An aspartate in a short loop between helices marks this site on a MerR family transcriptional regulator from Bacillaceae, with an arginine and a nonpolar patch nearby. The binder is a nanobody of 123 residues. Every structure and binding effect described here is computed, and none is measured.

Target sequence: MYRIGEFASMTELSKETLRYYADIKLLEPIYVNPTNQYRYYDNNSFLTARLLFYLRKFDFSIQEMLEVINKRSLADLEDILQEKKSRLML

Starting binder: QVQLVESGGGLVQAGGSLRLSCTASGRTFSIKAIAWFRQAPGKERDRVSAISRRDDFTWYHDSVKGRFTISRDNAKNTVYLQMNSLKPEDTAVYYCAAATRSAAVDESEFDYWGQGTQVTVSS

Predicted starting complex, target first:
């Protein structure tokens, strides 16, 4: 497991971004230690964070990213990516 | 580029209300997100609320949930922050900020800033 500082370095997301993602339920820590409030992430969290990093790079909105994470089917993802590609190809 | 002008700040008694406005001018179609930040004396600048341009996704810091409402009027290129049940802790300079990237979060990711409007809540 990784603490938020290590995870931020690994994923190239700021700690402020990771706290925000947890607040809006886009990417939550898998464990929060009740004694010291440390937040922990795992390898599945890393895969999700890498997806979000690329979605941000292609200018997905927060709502679009939530749709990707929450709907999770390959067909839905393909539709989202095709729509995004069309908007970028002006 | 883009210019942002805040208005609506002022002095109000605790329990009162204010509505802040942030009007954008210039190349406003490039704006993807708008957020309100605030900075109290001696404190760091905090993100208070945000709204996306294309969808109606809104976000509120826990300290203002249920009291503040962010909204927009696209015809006027204006974003509003309705502040109800104001507390002395809400006293701060409020800044409107705009980003050209849809998922901006950190204040360093906001490209355009207003000059701020003072909100003072007396007890």
């Amino acid at each position: 497991m990784y603490r938020i500082g290590e995870f931020a370095s690994m994923t190239e997301l700021s700690k402020e971004t990771l706290r925000y993602y947890a607040d809006i339920k886009l990417l939550e820590p898998i464990y929060v230690n009740p004694t010291n409030q440390y937040r922990y992430y795992d390898n599945n969290s890393f895969l999700t964070a890498r997806l979000l990093f690329y979605l941000r790079k292609f200018d997905f909105s927060i709502q679009e990213m939530l749709e990707v994470i929450n709907k999770r089917s390959l067909a839905d993802l393909e539709d989202i990516l095709q729509e995004k590609k069309s908007r970028l190809m002006l | 580029q883009v210019q942002l002008v805040e208005s609506g700040g002022g002095l109000v008694q605790a329990g009162g209300s204010l509505r802040l406005s942030c009007t954008a001018s210039g190349r406003t179609f490039s704006i993807k997100a708008i957020a309100w930040f605030r900075q109290a004396p001696g404190k760091e600048r905090d993100r208070v609320s945000a709204i996306s341009r294309r969808d109606d996704f809104t976000w509120y810091h826990d300290s203002v949930k249920g009291r503040f409402t962010i909204s927009r009027d696209n015809a006027k290129n204006t974003v509003y922050l309705q502040m109800n049940s104001l507390k002395p802790e809400d006293t701060a300079v409020y800044y409107c900020a705009a980003a050209t990237r849809s998922a901006a979060v950190d204040e360093s990711e906001f490209d355009y800033w207003g000059q701020g409007t003072q909100v003072t809540v007396s007890s």

Numbering is sequential along each chain, not by an antibody scheme. Mutations are always in the binder, and target residues are marked as such. Each variant is built on and compared with the reference, the best design up to that point.

In the starting model, Lys32 of CDR1 and Ser102 of CDR3 hold that aspartate, target Asp59. CDR2 sets Phe57 and Trp59 against the patch around target Tyr20, Ile24 and Ile62, while CDR3 also reaches target Arg56.

The binder carrying Asp55→Asn + Phe57→His + Asp106→Asn is predicted to underperform the reference. In the reference, Asp55 lies against target Gln63, Phe57 covers target Ile24, Ile62, Gln63 and Leu66, and Asp106 hydrogen-bonds to target Ser14. The variant has no reliable pose. Polar histidine may suit the largely nonpolar patch poorly, though the three mutations cannot be separated.

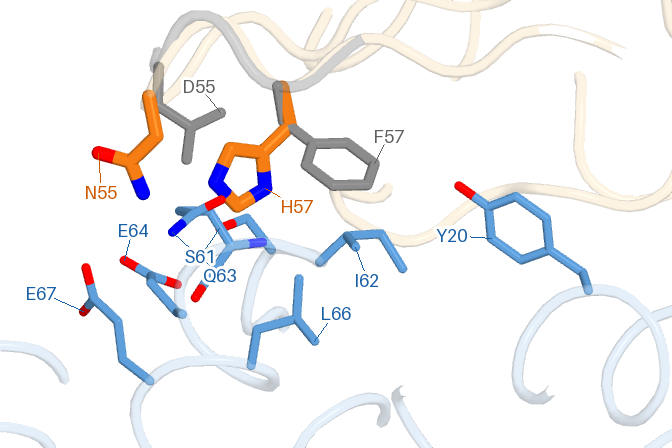
Phe57→His and Asp55→Asn, overlaid on the reference pose near target Ile62, Gln63 and Leu66, with old side chains gray, new ones orange and target residues blue. Only one of the repeated predictions is pictured each time, with dashes for its possible hydrogen bonds; some don't hold up in repeat predictions, and the text doesn't count them.

On this prediction, Arg54→Val + Asp55→Ala + Phe57→Trp would weaken binding. Arg54 in CDR2 forms a salt bridge with target Glu64, although it also sits near the positive target Lys84 and Arg87. The variant removes both charges at 54 and 55 and enlarges the ring at 57. Its placement is too uncertain to show which matters.

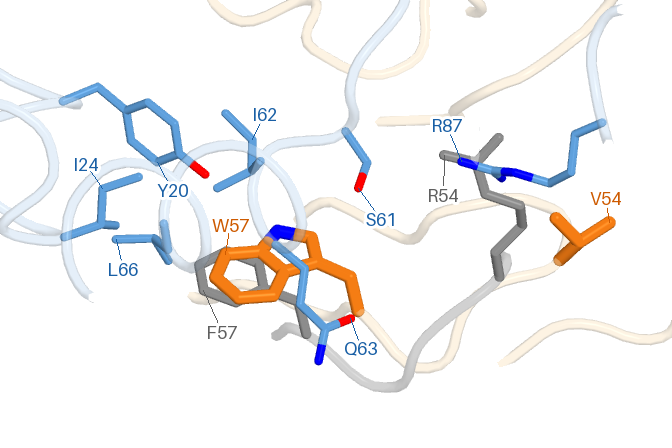
Phe57→Trp and Arg54→Val near target Ile24, Ile62 and Arg87.

Arg54→Tyr + Asp55→Gln is expected to destabilize the complex, and no convincing pose emerges. Phe57 is retained, so changing its CDR2 neighbours is enough to lower the prediction. The charge pairing with target Glu64, the fit against target Gln63 or the loop's shape could be responsible.

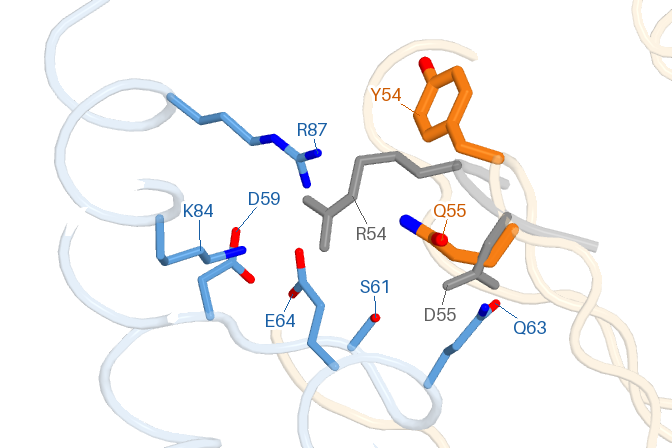
Asp55→Gln and Arg54→Tyr near target Gln63, Glu64 and Arg87.

With Phe57→Ser + Arg101→Tyr + Ala103→Glu, the binder is predicted to fall short of the reference. Serine gives up the ring covering the nonpolar patch. In CDR3, Arg101 hydrogen-bonds to the backbone of target Arg56, and Ala103 only brushes target Phe60, Ile62 and Met65, plausibly an awkward place for a charge. The new contacts cannot be modelled with confidence.

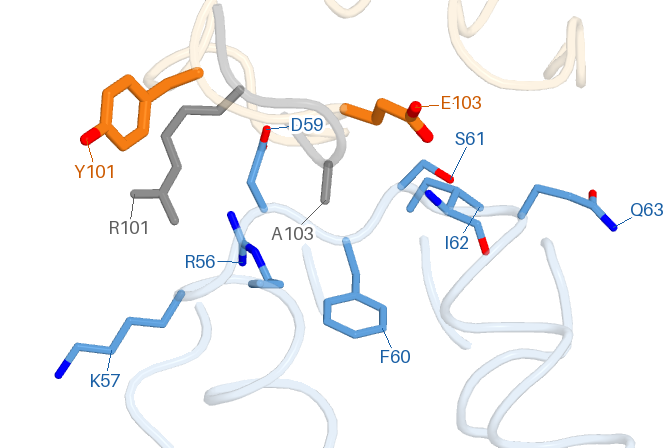
Arg101→Tyr and Ala103→Glu, overlaid on the reference pose near target Arg56, Phe60 and Ile62.

Arg54→Tyr + Phe57→Lys would make binding weaker, by this prediction, and the pose is unresolved. Tyrosine cannot keep the salt bridge to target Glu64. Lysine replaces a flat hydrophobic ring with a flexible, charged chain, which is probably costly beside target Ile24 and Ile62.

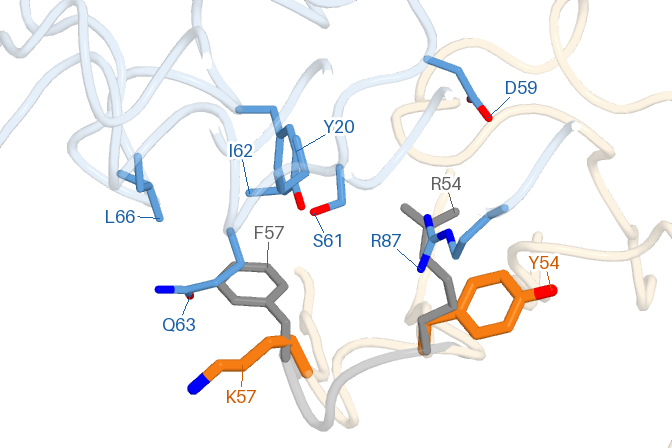
Phe57→Lys and Arg54→Tyr near target Ile62, Leu66 and Arg87.

Thr100→Lys + Ser102→Leu + Ala103→Gln leaves the computed stability of the complex about unchanged. Leu102 loses serine's side-chain hydrogen bond to target Asp59 but keeps the one from its own backbone. Gln103 reaches further than alanine, bonding to target Tyr21 and the backbone of target Phe60 and resting against target Ile62 and Met65. Lys100 loses threonine's faint touch on target Asp59. Gains and losses may cancel, and these CDR3 mutations are not kept.

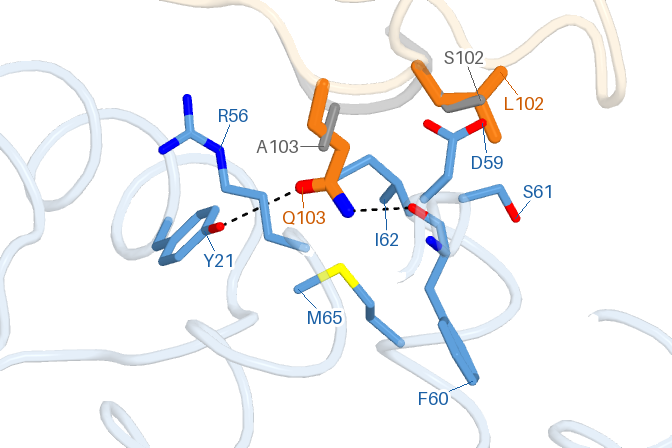
Ala103→Gln and Ser102→Leu among target Tyr21, Asp59, Phe60 and Met65.

The variant with Arg54→Phe + Phe57→Pro + Glu109→Arg is predicted to bind less well than the reference. Glu109 in CDR3 forms a salt bridge with target Arg56, so arginine would turn attraction into repulsion. Proline also removes the ring at 57 and constrains the CDR2 backbone. With no dependable pose, both explanations remain inferences.

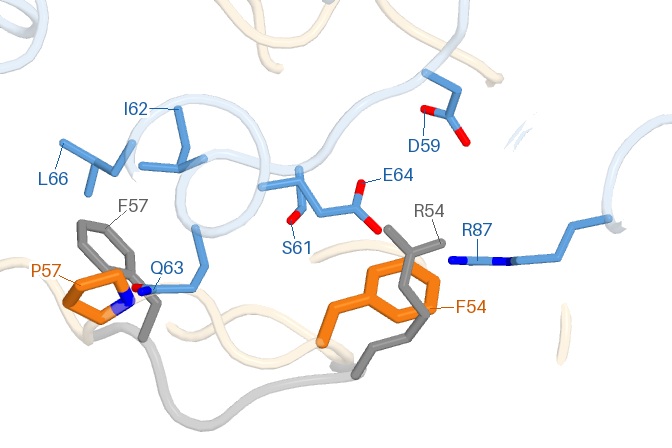
Arg54→Phe and Phe57→Pro, overlaid on the reference pose near target Ile62, Glu64 and Arg87.

On this prediction, Ser102→Asn + Asp106→Leu would strengthen binding. Asn102 keeps serine's hydrogen bonds to target Asp59, adds one to that residue's backbone, and lies along target Asp59, Phe60 and Ser61. Leu106 gives up the bond to target Ser14 but rests on it and on target Glu16, where aspartate faced a like charge. The Ala103 backbone also gains a bond to target Arg56. A closer polar fit and less repulsion may both contribute. This variant becomes the reference.

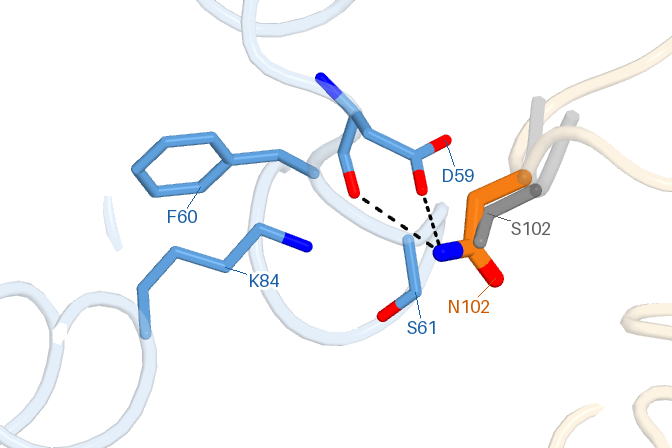
Ser102→Asn beside target Asp59, Phe60 and Ser61.

Arg101→Lys + Glu109→Asp is expected to destabilize the complex greatly, leaving no trustworthy pose. Both charges are preserved, but both side chains are shorter. Arg101 only grazes target Asp59 in this reference, whereas Glu109 still pairs with target Arg56. Reach and geometry therefore seem to matter as well as charge at one or both positions.

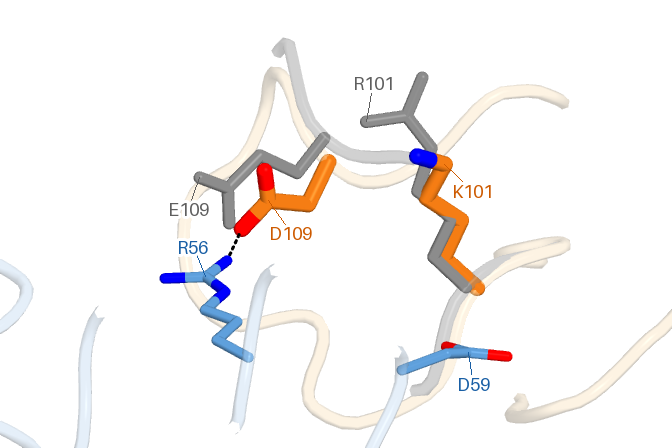
Arg101→Lys and Glu109→Asp near target Arg56 and Asp59.

The binder carrying Asp55→Tyr + Asn102→Arg is predicted to underperform the reference by a wide margin. Asp55 now hydrogen-bonds to target Ser61, and Asn102 fits along the same target loop. Arginine might seem a natural partner for target Asp59, but both replacements are much larger and may crowd the loop. The model offers no firm placement to check this.

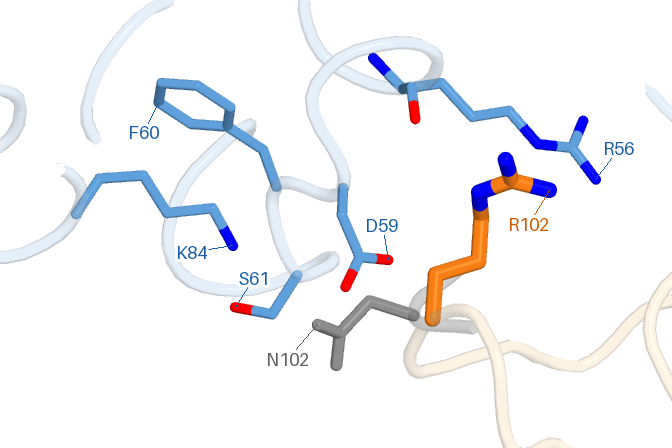
Asn102→Arg, overlaid on the reference pose near target Asp59, Phe60 and Ser61.

Ala33→Asn + Arg54→Thr + Ala104→Pro would make little difference to predicted binding. Arg54 has no salt bridge in this reference and sits near target Arg87, so threonine removes a likely repulsion. Position 33 in CDR1 stays clear of the target, and position 104 in CDR3 trades a light touch on target Arg56 for one on target Tyr20. Framework Arg47 gains a hydrogen bond to target Tyr20, while Trp59 loses its contacts with target Tyr20 and Asp23. The reference stands.

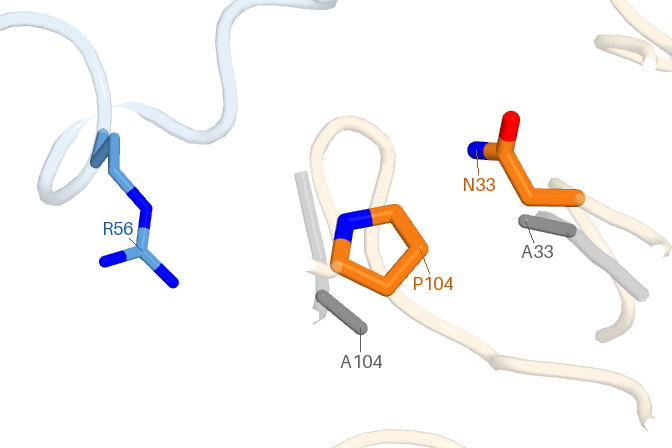
Ala104→Pro and Ala33→Asn, with target Arg56.

Phe57→Leu + Trp59→Lys sharply lowers the computed stability of the complex, and the binder finds no clear pose. Phe57 covers target Ile24 and Ile62, while Trp59 lies on target Tyr20 and hydrogen-bonds to target Asp23. Lysine could in principle pair with that aspartate, but neither replacement offers the broad aromatic face this surface appears to prefer.

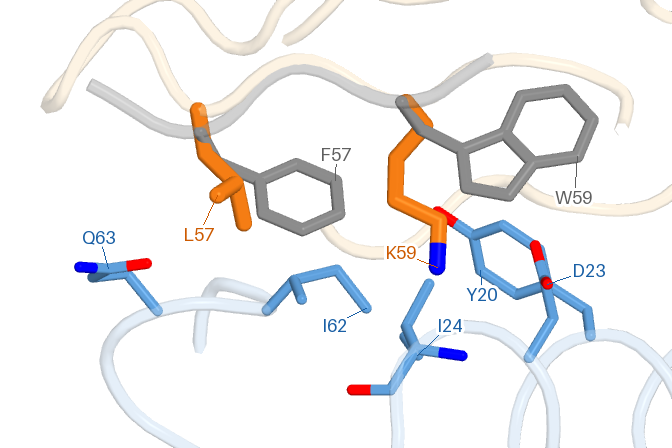
Phe57→Leu and Trp59→Lys, overlaid on the reference pose near target Tyr20, Asp23, Ile24 and Ile62.

With Asn102→Asp + Glu109→Lys, the binder is predicted to fall far below the reference. Aspartate resembles asparagine in shape but cannot donate its side-chain hydrogen bonds, and it would face the negative target Asp59. Lysine would likewise face the positive target Arg56. Either repulsion could explain the absence of a credible pose.

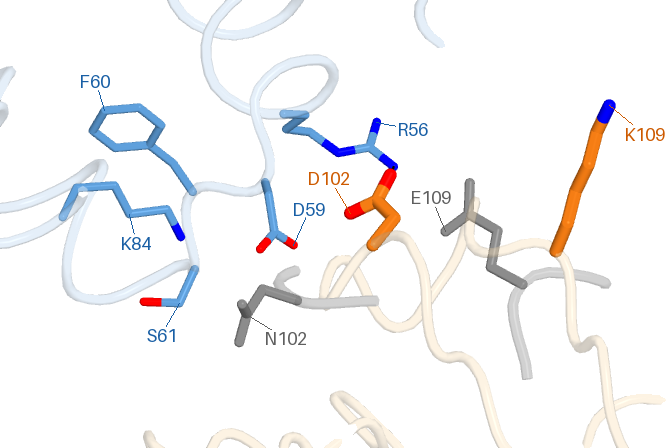
Asn102→Asp and Glu109→Lys near target Arg56 and Asp59.

On this prediction, Ala33→Asp + Thr58→Ile would make binding much stronger. Neither position has a lasting contact with the target before or after, so the contacts do not explain the gain. Position 33 adjoins Lys32 and position 58 lies between Phe57 and Trp59, so an effect on loop shape is conceivable. Both mutations enter the reference.

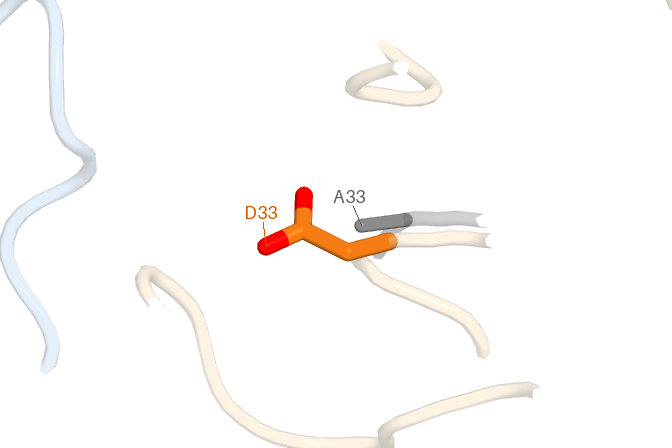
Ala33→Asp, with no target residue close enough to draw.

Phe29→Ser + Arg54→Thr + Glu107→Ala is expected to stabilize the complex. Arg54 makes no persistent contact in this reference, whereas the smaller Thr54 settles against target Ser61, and Asp55 gains a hydrogen bond to the backbone of target Gln63. Positions 29 in CDR1 and 107 in CDR3 stay off the target. CDR2 may sit closer, but threonine also appeared in an earlier neutral variant and cannot take sole credit. All three mutations are carried forward.

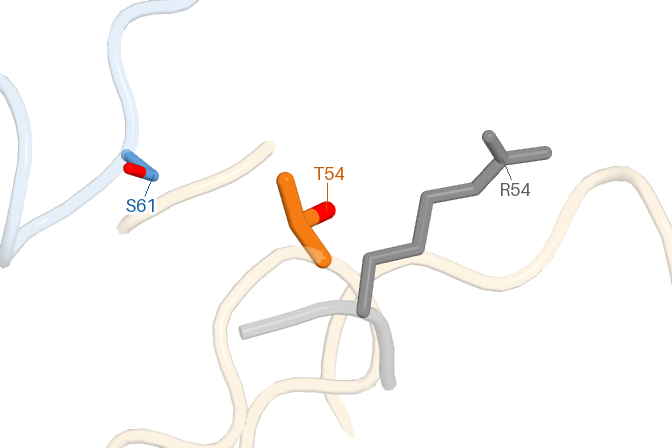
Arg54→Thr beside target Ser61.

The binder carrying Asp55→Asn + Arg101→Tyr is predicted to underperform the reference. Asn55 loses aspartate's hydrogen bonds to target Ser61 and the Gln63 backbone, suggesting that the charged acceptor matters. Tyr101 only skims the target, where arginine bonds to the backbone of target Arg56 and Lys57. Asp56 takes up contact with target Gln63 as Phe57 loses it, which apparently does not compensate.

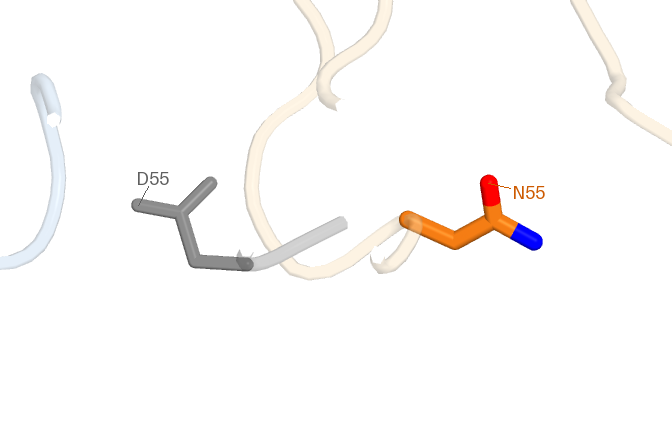
Asp55→Asn, with the previous binder overlaid on the new pose and no target residue close enough to draw.

Phe57→Ile + Asn102→Phe would weaken binding, according to the model. Ile57 keeps target Ile62 but no longer reaches target Ile24 or Gln63. Phe102 still lies along the target loop, yet exchanges asparagine's hydrogen bonds to target Asp59 for a bond from its backbone to target Arg56. Framework Lys65 also loses a salt bridge with target Asp23. Hydrophobic contact alone seems a poor substitute for the original fit.

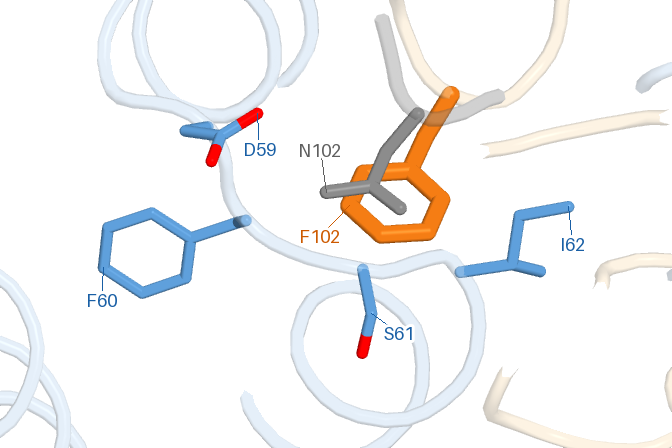
Asn102→Phe beside target Asp59, Phe60 and Ser61.

Asp55→Glu + Asp56→Leu + Asn102→Asp is predicted to destabilize the complex severely, with no reliable pose. Asp102 again puts a negative charge by target Asp59, this time with Glu109 intact. The longer Glu55 may also miss the hydrogen bonds to target Ser61 and Gln63. Asp56 has no regular target contact to lose, but an effect on the CDR2 loop cannot be excluded.

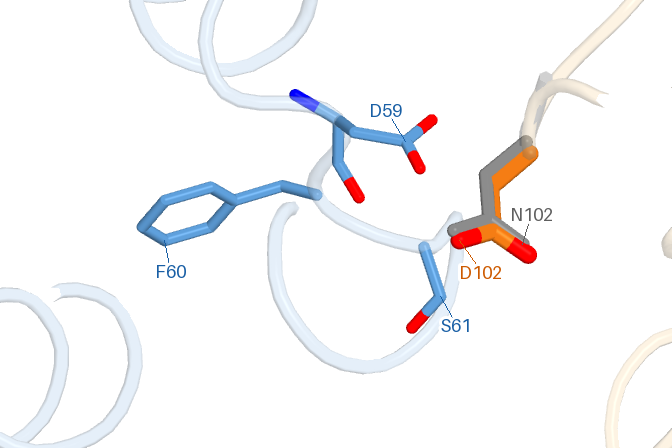
Asn102→Asp, overlaid on the reference pose near target Asp59, Phe60 and Ser61.

With Arg101→Tyr + Asn102→Tyr, the binder is predicted to trail the reference by far. Tyr101 loses arginine's bonds to the backbone of target Arg56 and Lys57. Tyr102 behaves like phenylalanine, lying on the loop and bonding to target Arg56 through its backbone, without hydrogen bonds to target Asp59. Val105 gains contact with target Glu16 and Thr17, probably too little to replace the polar anchors.

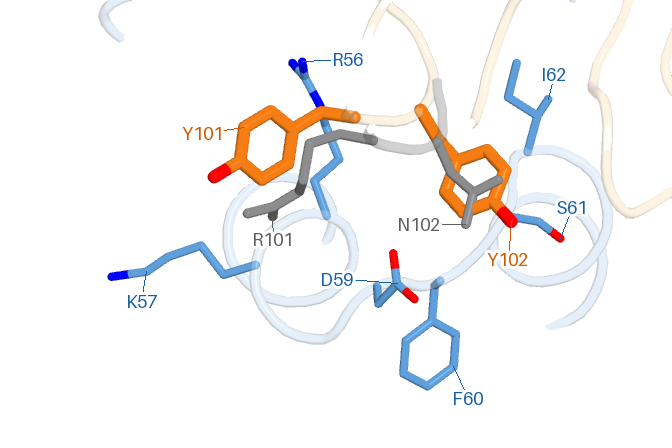
Asn102→Tyr and Arg101→Tyr near target Arg56, Lys57 and Asp59.

The best design overall combines Phe29→Ser + Ala33→Asp + Arg54→Thr + Thr58→Ile + Ser102→Asn + Asp106→Leu + Glu107→Ala. It is predicted to bind far better than the starting binder, with moderate confidence in the modelled interface.

Final binder: QVQLVESGGGLVQAGGSLRLSCTASGRTSSIKDIAWFRQAPGKERDRVSAISRTDDFIWYHDSVKGRFTISRDNAKNTVYLQMNSLKPEDTAVYYCAAATRNAAVLASEFDYWGQGTQVTVSS

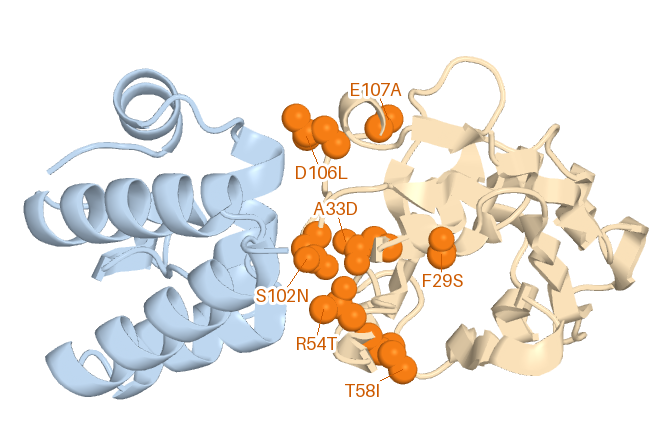
The final complex, with the target pale blue, the binder pale orange and side chains that differ from the start as orange spheres.

The predictions favor a binder that grips the target loop from Asp59 to Ser61 with compact polar groups and covers the adjacent patch with aromatic rings. On the loop, that means Lys32 and the neutral amide of Asn102 at target Asp59, and Asp55 accepting hydrogen bonds from target Ser61 and Gln63, with a small threonine beside it at 54. On the patch, it means Phe57 and Trp59 over target Tyr20, Ile24 and Ile62. Target Arg56 is best met by Glu109 at its side chain and Arg101 at its backbone, and uncharged Leu106 suits the edge by target Glu16. Asp33 and Ile58 are worth keeping together, although neither contacts the target steadily.

The predictions argue against acidic, aromatic or arginine side chains at 102 and a positive charge at 109. Every variant replacing Asp55, Phe57, Arg101 or Glu109 is predicted to bind worse, even with a similar residue. Because the mutations always come in combination, these preferences are firmer as a pattern than at any single position.